# A three-helix minibinder against the strands of a YadA family adhesin

A leucine juts from a β-strand just after a pair of glycines, amid a surface made largely of valine, alanine and threonine. This mostly apolar face belongs to a YadA family autotransporter adhesin from Burkholderiaceae, and a 66-residue minibinder was modelled lying across it.

Target sequence: AASASNSVALGANSVANQANTVSVGAAGSERRIVNVAPGVNGTDAVNVNQMNTLRNDMNDSVNRVARAAYGGVAAAMAMPNLTPGTPGNTVVAAGAANYKGNNAVAAGVTYRSRNGSLLVHGGLAVTDNGETGVRTHVGYEF

Starting binder sequence: SDEEYQRALRDSFEDMLETLEGSGIDSELVREMKRVVREALRSPDIEEGALEFLQFILDVAARLSQ

Co-folded model of the target and the binder:
């Protein structure tokens, strides 16, 4: 029965005791609404297919973010940290790393100044997802 | 000695190329990296090649900042 103002009770033994509502059942005797078309406007009902699509889209987004983050870790792991000991010399190096199934390769160059005090470094990494990382360092040894 | 340094630097570039080729990563940037390394290896002065590779890295950094 529809006992509340501006309410609708649909189906046998349905109870509508809240104003401005449509009830399709009662507590413990709920009904499904079937054959619901996908909602379009903001006050439409949504159906289960729309909720499943949203869940799948969100899971895909979470997985993409996770793989990007893991790739970033692999890129950082791959970056070389080698420095020349001899003033005026340059070291070049490459590295590769895997982190949680994400691969990266990196290359780096480090130059030590002729007086030995200044180190300049550049590094570049690329992941198997096509993402890139770059870094530079400037150091002074005293 | 300078001869040892030059040889070591050239060997390091060759190792870098092998690492890049062995990575299985095929992107435009990796192809650019390989090209610059190959150009450095063709240089009669490998130190100039190393500075050119550093410049390449700085150019990529500038490109990514835009």
């Amino acid at each position: 029965a529809a006992s509340a103002s501006n309410s609708v009770a649909l189906g046998a033994n349905s109870v509508a005791n809240q104003a401005n509502t449509v009830s399709v059942g009662a507590a413990g005797s709920e009904r499904r609404i079937v054959n619901v078309a996908p909602g379009v406007n903001g006050t439409d009902a949504v159906n289960v297919n729309q909720m499943n699509t949203l869940r799948n889209d969100m899971n895909d987004s979470v997985n993409r973010v996770a793989r990007a983050a893991y790739g970033g870790v692999a890129a950082a792991m791959a970056m070389p940290n080698l420095t020349p000991g001899t003033p005026g010399n340059t070291v070049v190096a490459a590295g590769a790393a895997n982190y949680k199934g994400n691969n990266a390769v990196a290359a780096g160059v480090t130059y030590r100044s002729r007086n030995g005090s200044l180190l300049v470094h550049g590094g570049l990494a690329v992941t198997d997802n096509g993402e890139t990382g770059v870094r530079t360092h400037v150091g002074y040894e005293f | 000695s300078d001869e040892e340094y030059q040889r070591a630097l050239r060997d390091s570039f060759e190792d870098m190329l092998e690492t890049l080729e062995g990575s299985g990563i095929d992107s435009e940037l990796v192809r650019e990296m390989k090209r610059v390394v190959r150009e450095a290896l063709r240089s009669p002065d490998i130190e100039e090649g190393a500075l050119e590779f550093l410049q390449f890295i700085l150019d990529v950094a500038a490109r990514l900042s835009q």

All structures and effects described here came from computational predictions, and none was measured.

Residues numbered 88 and above belong to the target, and those up to 66 to the binder. In the starting model, helix 1 ran from the target's Asn89 past Val92 and Ala94 to Val105. The following loop and helix 2 covered Val126 and that prominent leucine, Leu124, while helix 3 crossed from Val109 over Gly122, Gly123 and Leu124 to Val134. Each variant was built on the running best and compared with it.

## Helix 3 over the glycine pair and Val134

Swapping in Ile57Thr left the binder predicted to bind about as well as the starting design, which remained the running best. Ile57 had lain across Gly122, Gly123 and Leu124, and threonine kept all but Gly123. Both side chains branch at the β-carbon, so threonine may have preserved enough of the shape to cover this flat patch.

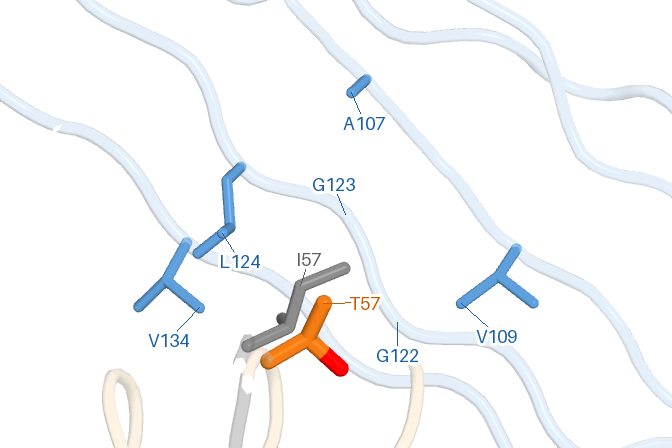
Ile57Thr near the target's Gly122, Gly123 and Leu124, with the old side chain gray, the new one orange and target residues blue. The close-ups each come from a single predicted structure, whose polar contacts are dashed; the text goes by what most predictions agree on, which may be fewer bonds.

Modeling suggested that, upon Ala61Gly, the binder gained affinity, and this variant became the running best. Ala61 had rested against Val134, which glycine hardly reached. Leu64, further along helix 3, picked up Thr132, while Leu29 lost Leu124. Glycine usually costs a helix some stability, but removing the methyl group may have let this end settle more comfortably against the strands.

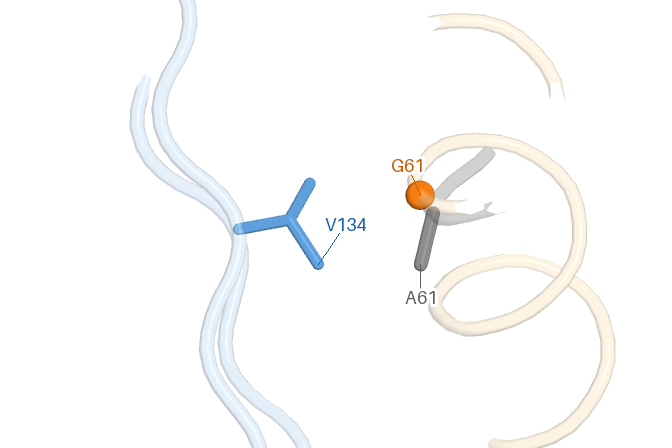
Ala61Gly beside the target's Val134.

## The two ends of the interface

Tyr5Gln was expected to weaken the complex and was not kept. Near the start of helix 1, Tyr5 had leaned against Asn89 and hydrogen-bonded to the backbone of Thr90. Glutamine still touched Asn89 but made its hydrogen bond to that residue instead. A flexible amide was apparently a poor substitute for a rigid ring with a polar tip.

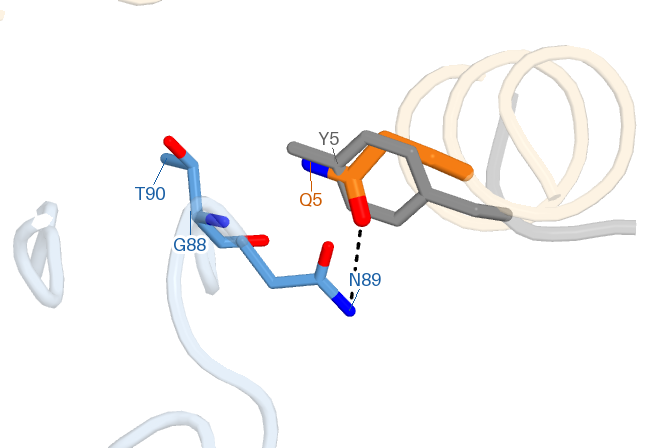
Tyr5Gln beside the target's Gly88, Asn89 and Thr90.

Scored against the running best, Val60Ala was predicted to bind far worse. Val60, on helix 3, had bridged Leu124 and Val134, whereas alanine only grazed Leu124. Leu29 regained its contact with Leu124, but that did not compensate. Removing two methyl groups probably left a hollow between the target's hydrophobic side chains.

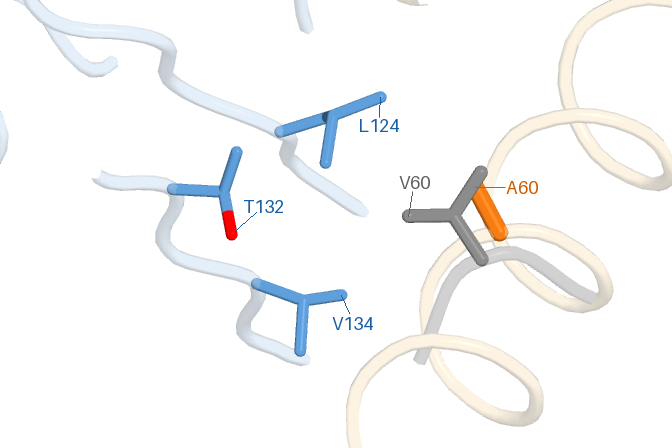
Val60Ala with the target's Leu124, Thr132 and Val134.

Where Ser27Asn was made, the computed affinity was preserved, and the running best stayed as it was. Ser27, in the loop after helix 1, had only brushed Val126. Asparagine extended toward Thr127 and Gly130 as well, but just as lightly, which fits a peripheral position where either small polar residue will do.

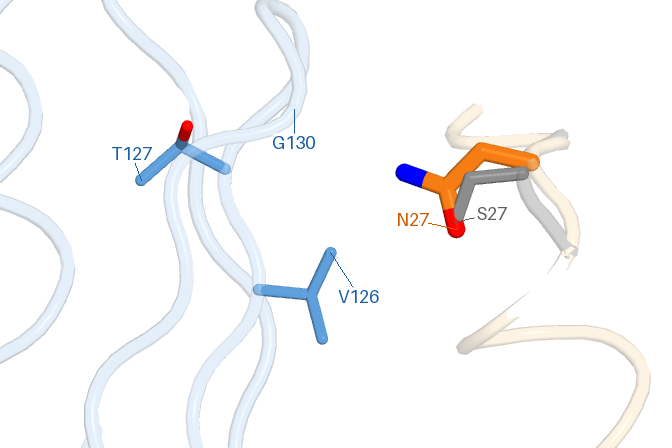
Ser27Asn near the target's Val126, Thr127 and Gly130.

## Around Thr90 and Val92

With Leu9Phe swapped in, the binder ended up far weaker by prediction. Leu9 had sat against Val92, together with Ser12, Phe13 and Met16 of helix 1. The variant could not be placed reliably on the target, so its contacts offered no explanation, although a rigid ring might well crowd such a cluster.

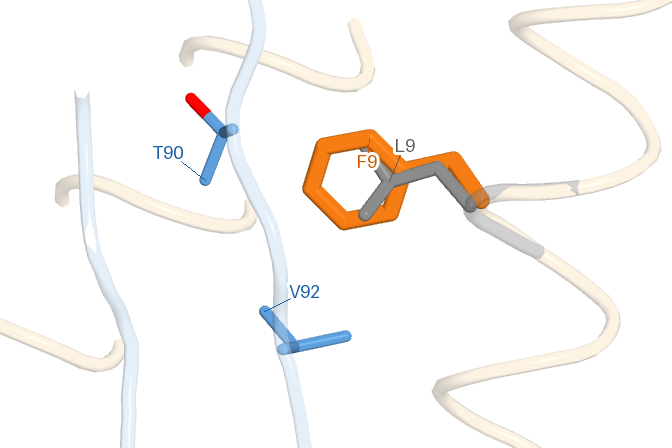
Leu9Phe near the target's Thr90 and Val92.

Upon Ala50Arg, modeling suggested a large loss of affinity. Ala50, on helix 3, had lain just within reach of Thr90, Val92 and Val109. Arginine made firmer contact with Thr90 and even hydrogen-bonded to it. That bond probably could not pay for fitting a long, charged side chain into a close and largely apolar space.

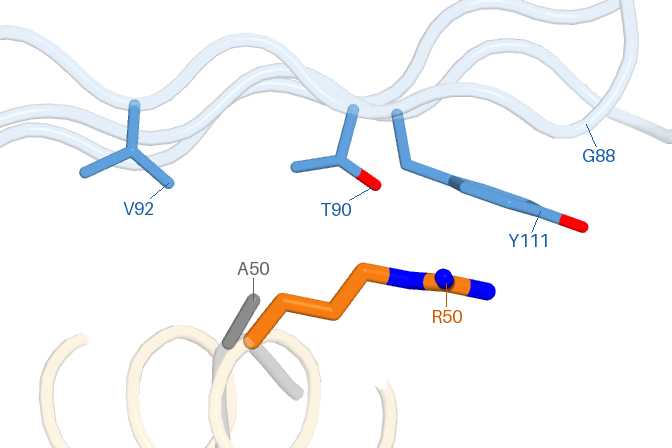
Ala50Arg among the target's Gly88, Thr90, Val92 and Tyr111.

## Helix 2 at Leu124 and Val126

Leu29Val was expected to strengthen the complex, and it joined Ala61Gly in the running best. Leu29 had reached Val126 and Thr132. Valine kept Val126, gave up Thr132 and engaged Leu124. The shorter, branched side chain seemed to fit more snugly against these two hydrophobic residues, trading a partly polar partner for an apolar one.

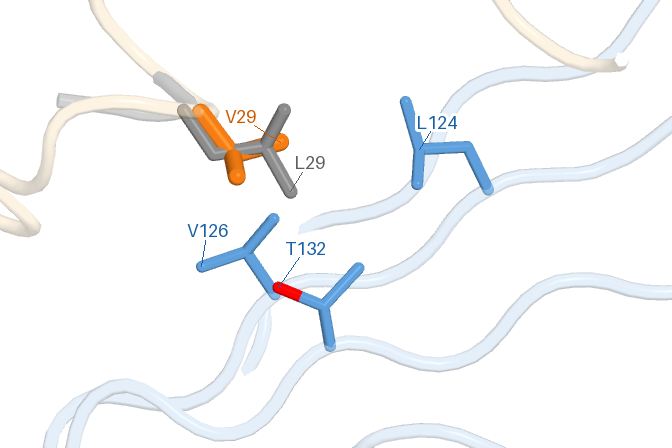
Leu29Val with the target's Leu124, Val126 and Thr132.

## Helix 1 along Asn89 to Val92

Tyr5Gln was then assessed on this updated running best, and its predicted binding was judged worse. This time glutamine retained both the Asn89 contact and the hydrogen bond to the Thr90 backbone, and added a hydrogen bond to Asn89. Hydrogen bonding alone therefore seemed insufficient, pointing to a role for the tyrosine ring itself.

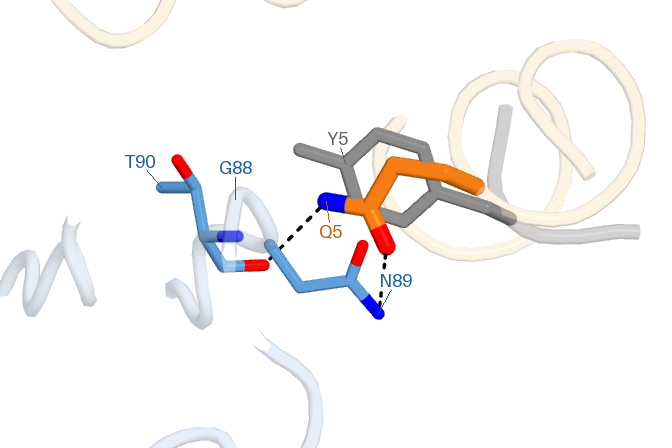
Tyr5Gln with the target's Gly88, Asn89 and Thr90.

With Phe13Tyr, the modelled affinity slipped. Either ring touched Val92, but the rest of helix 1 changed its contacts: Ser12 lost Val92, Met16 lost Ala107, and Thr19 gained Gly95. The added hydroxyl found no hydrogen-bonding partner on the target and may have nudged the helix out of its preferred seat.

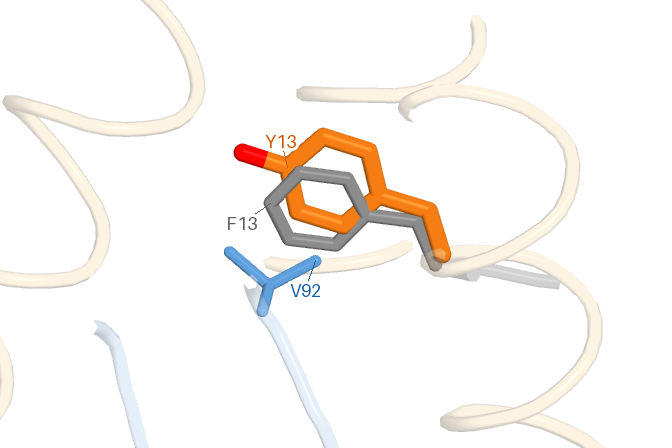
Phe13Tyr beside the target's Val92.

Swapping Leu9Phe into the design that now carried Val29 gave a much weaker predicted binder. Here the variant could be placed, and phenylalanine touched Thr90 in addition to leucine's partner, Val92. The binder's Ser12, however, came away from Val92. This was consistent with an oversized ring propping the helix off the strand.

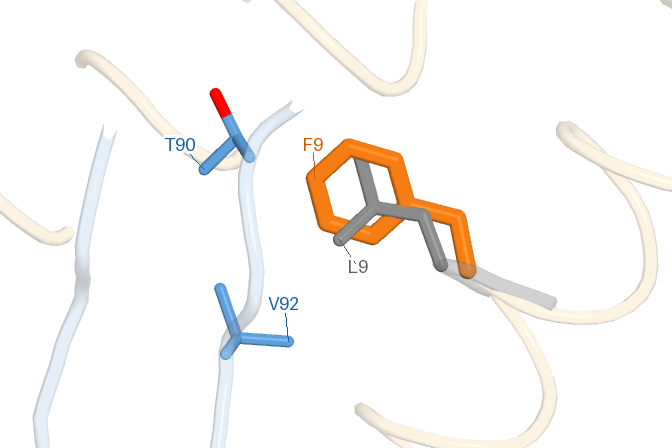
Leu9Phe against the target's Thr90 and Val92.

Modeling suggested that Tyr5Phe cost the binder a great deal of affinity. Where tyrosine had engaged Asn89 and the Thr90 backbone, the variant yielded no trustworthy binding arrangement. Only the hydroxyl had been removed, so its hydrogen bond probably helped locate this end of the helix. Taken with the glutamine results, this implied that both ring and polar tip mattered.

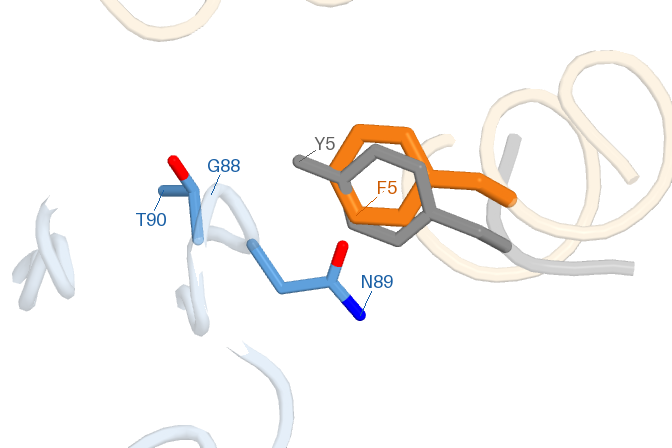
Tyr5Phe near the target's Gly88, Asn89 and Thr90.

## Helices 2 and 3 across the central strands

Leu54Val was expected to weaken the complex severely. Valine still touched Val109, as leucine had, but further along helix 3, Ile57 lost Leu124 while Leu64 gained Val134. A shorter side chain branched close to the backbone may have altered how the helix lay, disturbing a central contact a turn away.

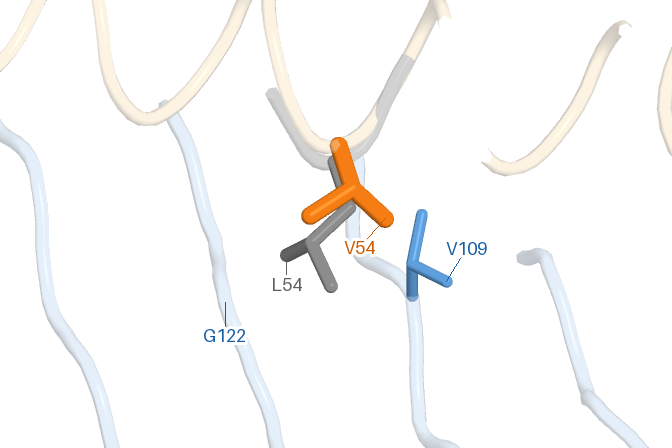
Leu54Val with the target's Val109 and Gly122.

The Val30Gln + Met33Val + Leu54Ser variant was judged far worse than the running best in predicted binding. The original residues had covered Val126, Leu124 and Val109, respectively, and no dependable docking emerged without them. Two hydrophobic side chains had become polar and the other shorter, which plausibly stripped much of the apolar face, but no single mutation could be blamed.

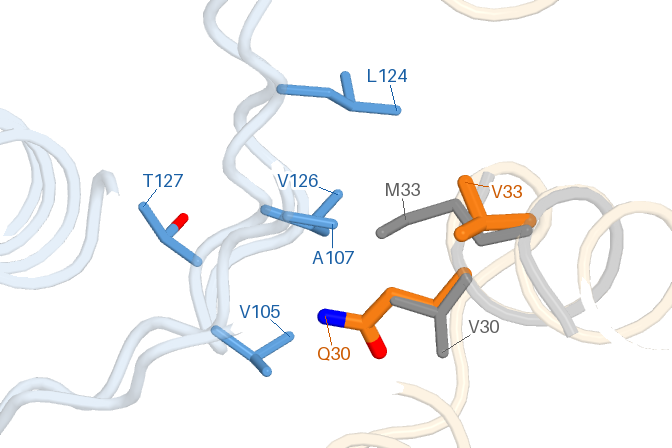
Val30Gln and Met33Val, with the variant laid onto the earlier design's pose, near the target's Val105, Ala107, Leu124, Val126 and Thr127.

Where Ser23Thr + Ile57Thr + Leu58Ile were made together, the computed affinity fell steeply. Thr23 kept serine's contact with Val105, Thr57 again missed Gly123, and Ile58 lost leucine's faint touch on Thr136. Elsewhere, Phe53 gained Gly108 and Val29 lost Leu124. Ile57Thr alone had been neutral in the starting design, so the cost could have come from the other mutations, the combination or the changed background.

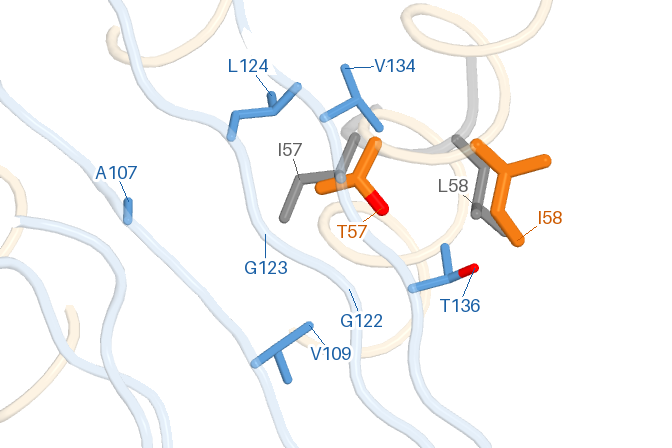
Ile57Thr and Leu58Ile near the target's Gly122, Gly123, Leu124, Val134 and Thr136.

Swapping in Ile57Leu alone left the binder far weaker in the model. Leucine held Leu124 but lost both Gly122 and Gly123, and Val60 came off Val134 as Leu64 moved onto it. Leucine matches isoleucine in size but branches one carbon further out. Since threonine had kept Gly122 and been tolerated on its own, β-branching seemed to matter more here than hydrophobicity alone.

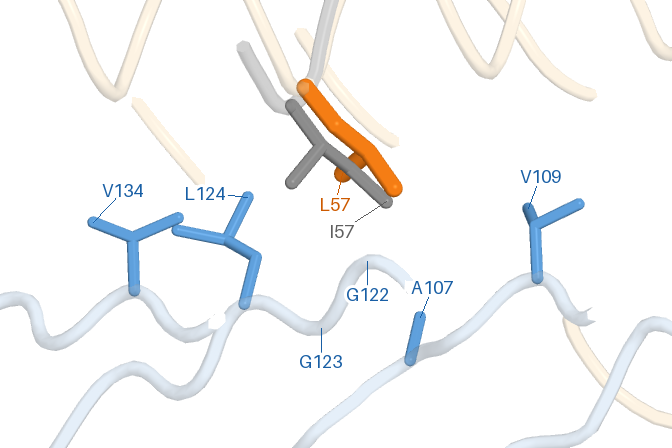
Ile57Leu over the target's Gly122, Gly123 and Leu124, with Val134 nearby.

## The rim of the site

Upon Tyr5Asn, the binder was modelled as losing affinity. Asparagine hydrogen-bonded to Asn89 but lacked tyrosine's close packing there and its bond to the Thr90 backbone. Ser12 also lost Val92. Like glutamine, this shorter amide offered polarity without the ring's reach and surface, which probably explained the loss.

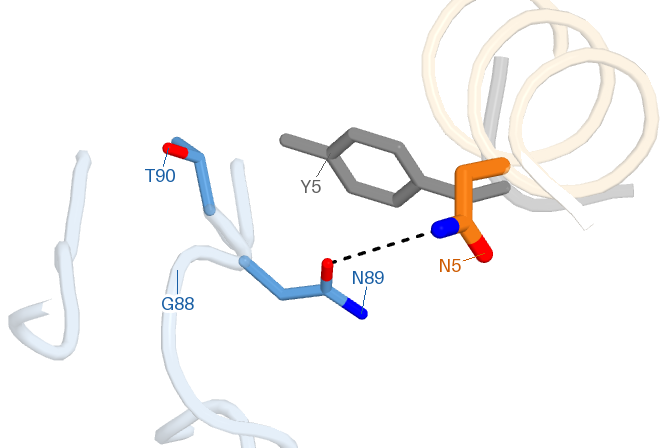
Tyr5Asn beside the target's Gly88, Asn89 and Thr90.

Ser12Gly + Ser27Asn + Leu51Phe was expected to strengthen the complex, and all three mutations were carried forward. Gly12 largely gave up serine's contact with Val92, and Asn27 again skimmed Val126, Thr127 and Gly130. Leu51 had made no consistent contact, whereas Phe51 met Tyr111, extending the interface with an aromatic pair. That pairing was an attractive explanation, particularly as Ser27Asn had earlier been neutral, but neither Leu51Phe nor Ser12Gly was tested alone.

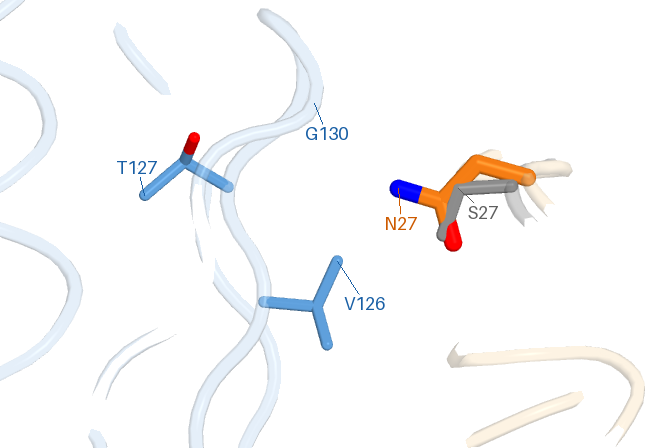
Ser27Asn, one mutation of this variant, near the target's Val126, Thr127 and Gly130.

## What the target asks of a binder

The best design overall carried Ser12Gly + Ser27Asn + Leu29Val + Leu51Phe + Ala61Gly. It was predicted to bind far better than the starting design, with a confidently modelled interface.

Final binder sequence: SDEEYQRALRDGFEDMLETLEGSGIDNEVVREMKRVVREALRSPDIEEGAFEFLQFILDVGARLSQ

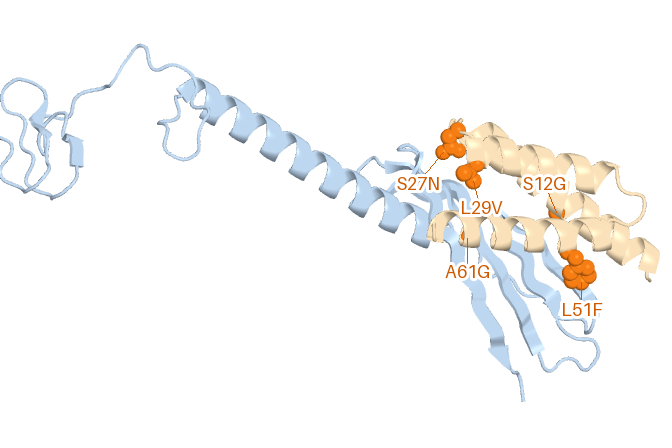
The whole final complex, with the target pale blue, the binder pale orange and the side chains that differ from the start as orange spheres.

The predictions favored a closely fitted hydrophobic face spanning the target's Val92, Val109, Leu124, Val126 and Val134. On helix 1, they favored tyrosine at position 5, offering both a ring and a hydrogen bond at Asn89 and Thr90, followed by leucine at 9 and phenylalanine at 13 against Val92. Met16, Leu20, Ile25, Phe53 and Phe56 also lined the interface, though none was varied.

On helix 2, valine was preferred to leucine at 29, alongside Val30 and Met33 over Val126 and Leu124. On helix 3, the models favored a small residue at 50, leucine at 54, a β-branched side chain at 57 over the glycine pair, valine at 60 and glycine at 61. Phe51 against Tyr111 and Gly12 were supported only in combination, while position 27 accepted serine or asparagine.

The predictions argued against extra bulk at 9, an added hydroxyl at 13, a long charged residue at 50, shorter side chains at 54 or 60, and giving up either the ring or the hydroxyl at 5. On this shallow surface, additional hydrogen bonds did not rescue a poor fit, and even exchanging isoleucine for leucine carried a large predicted cost.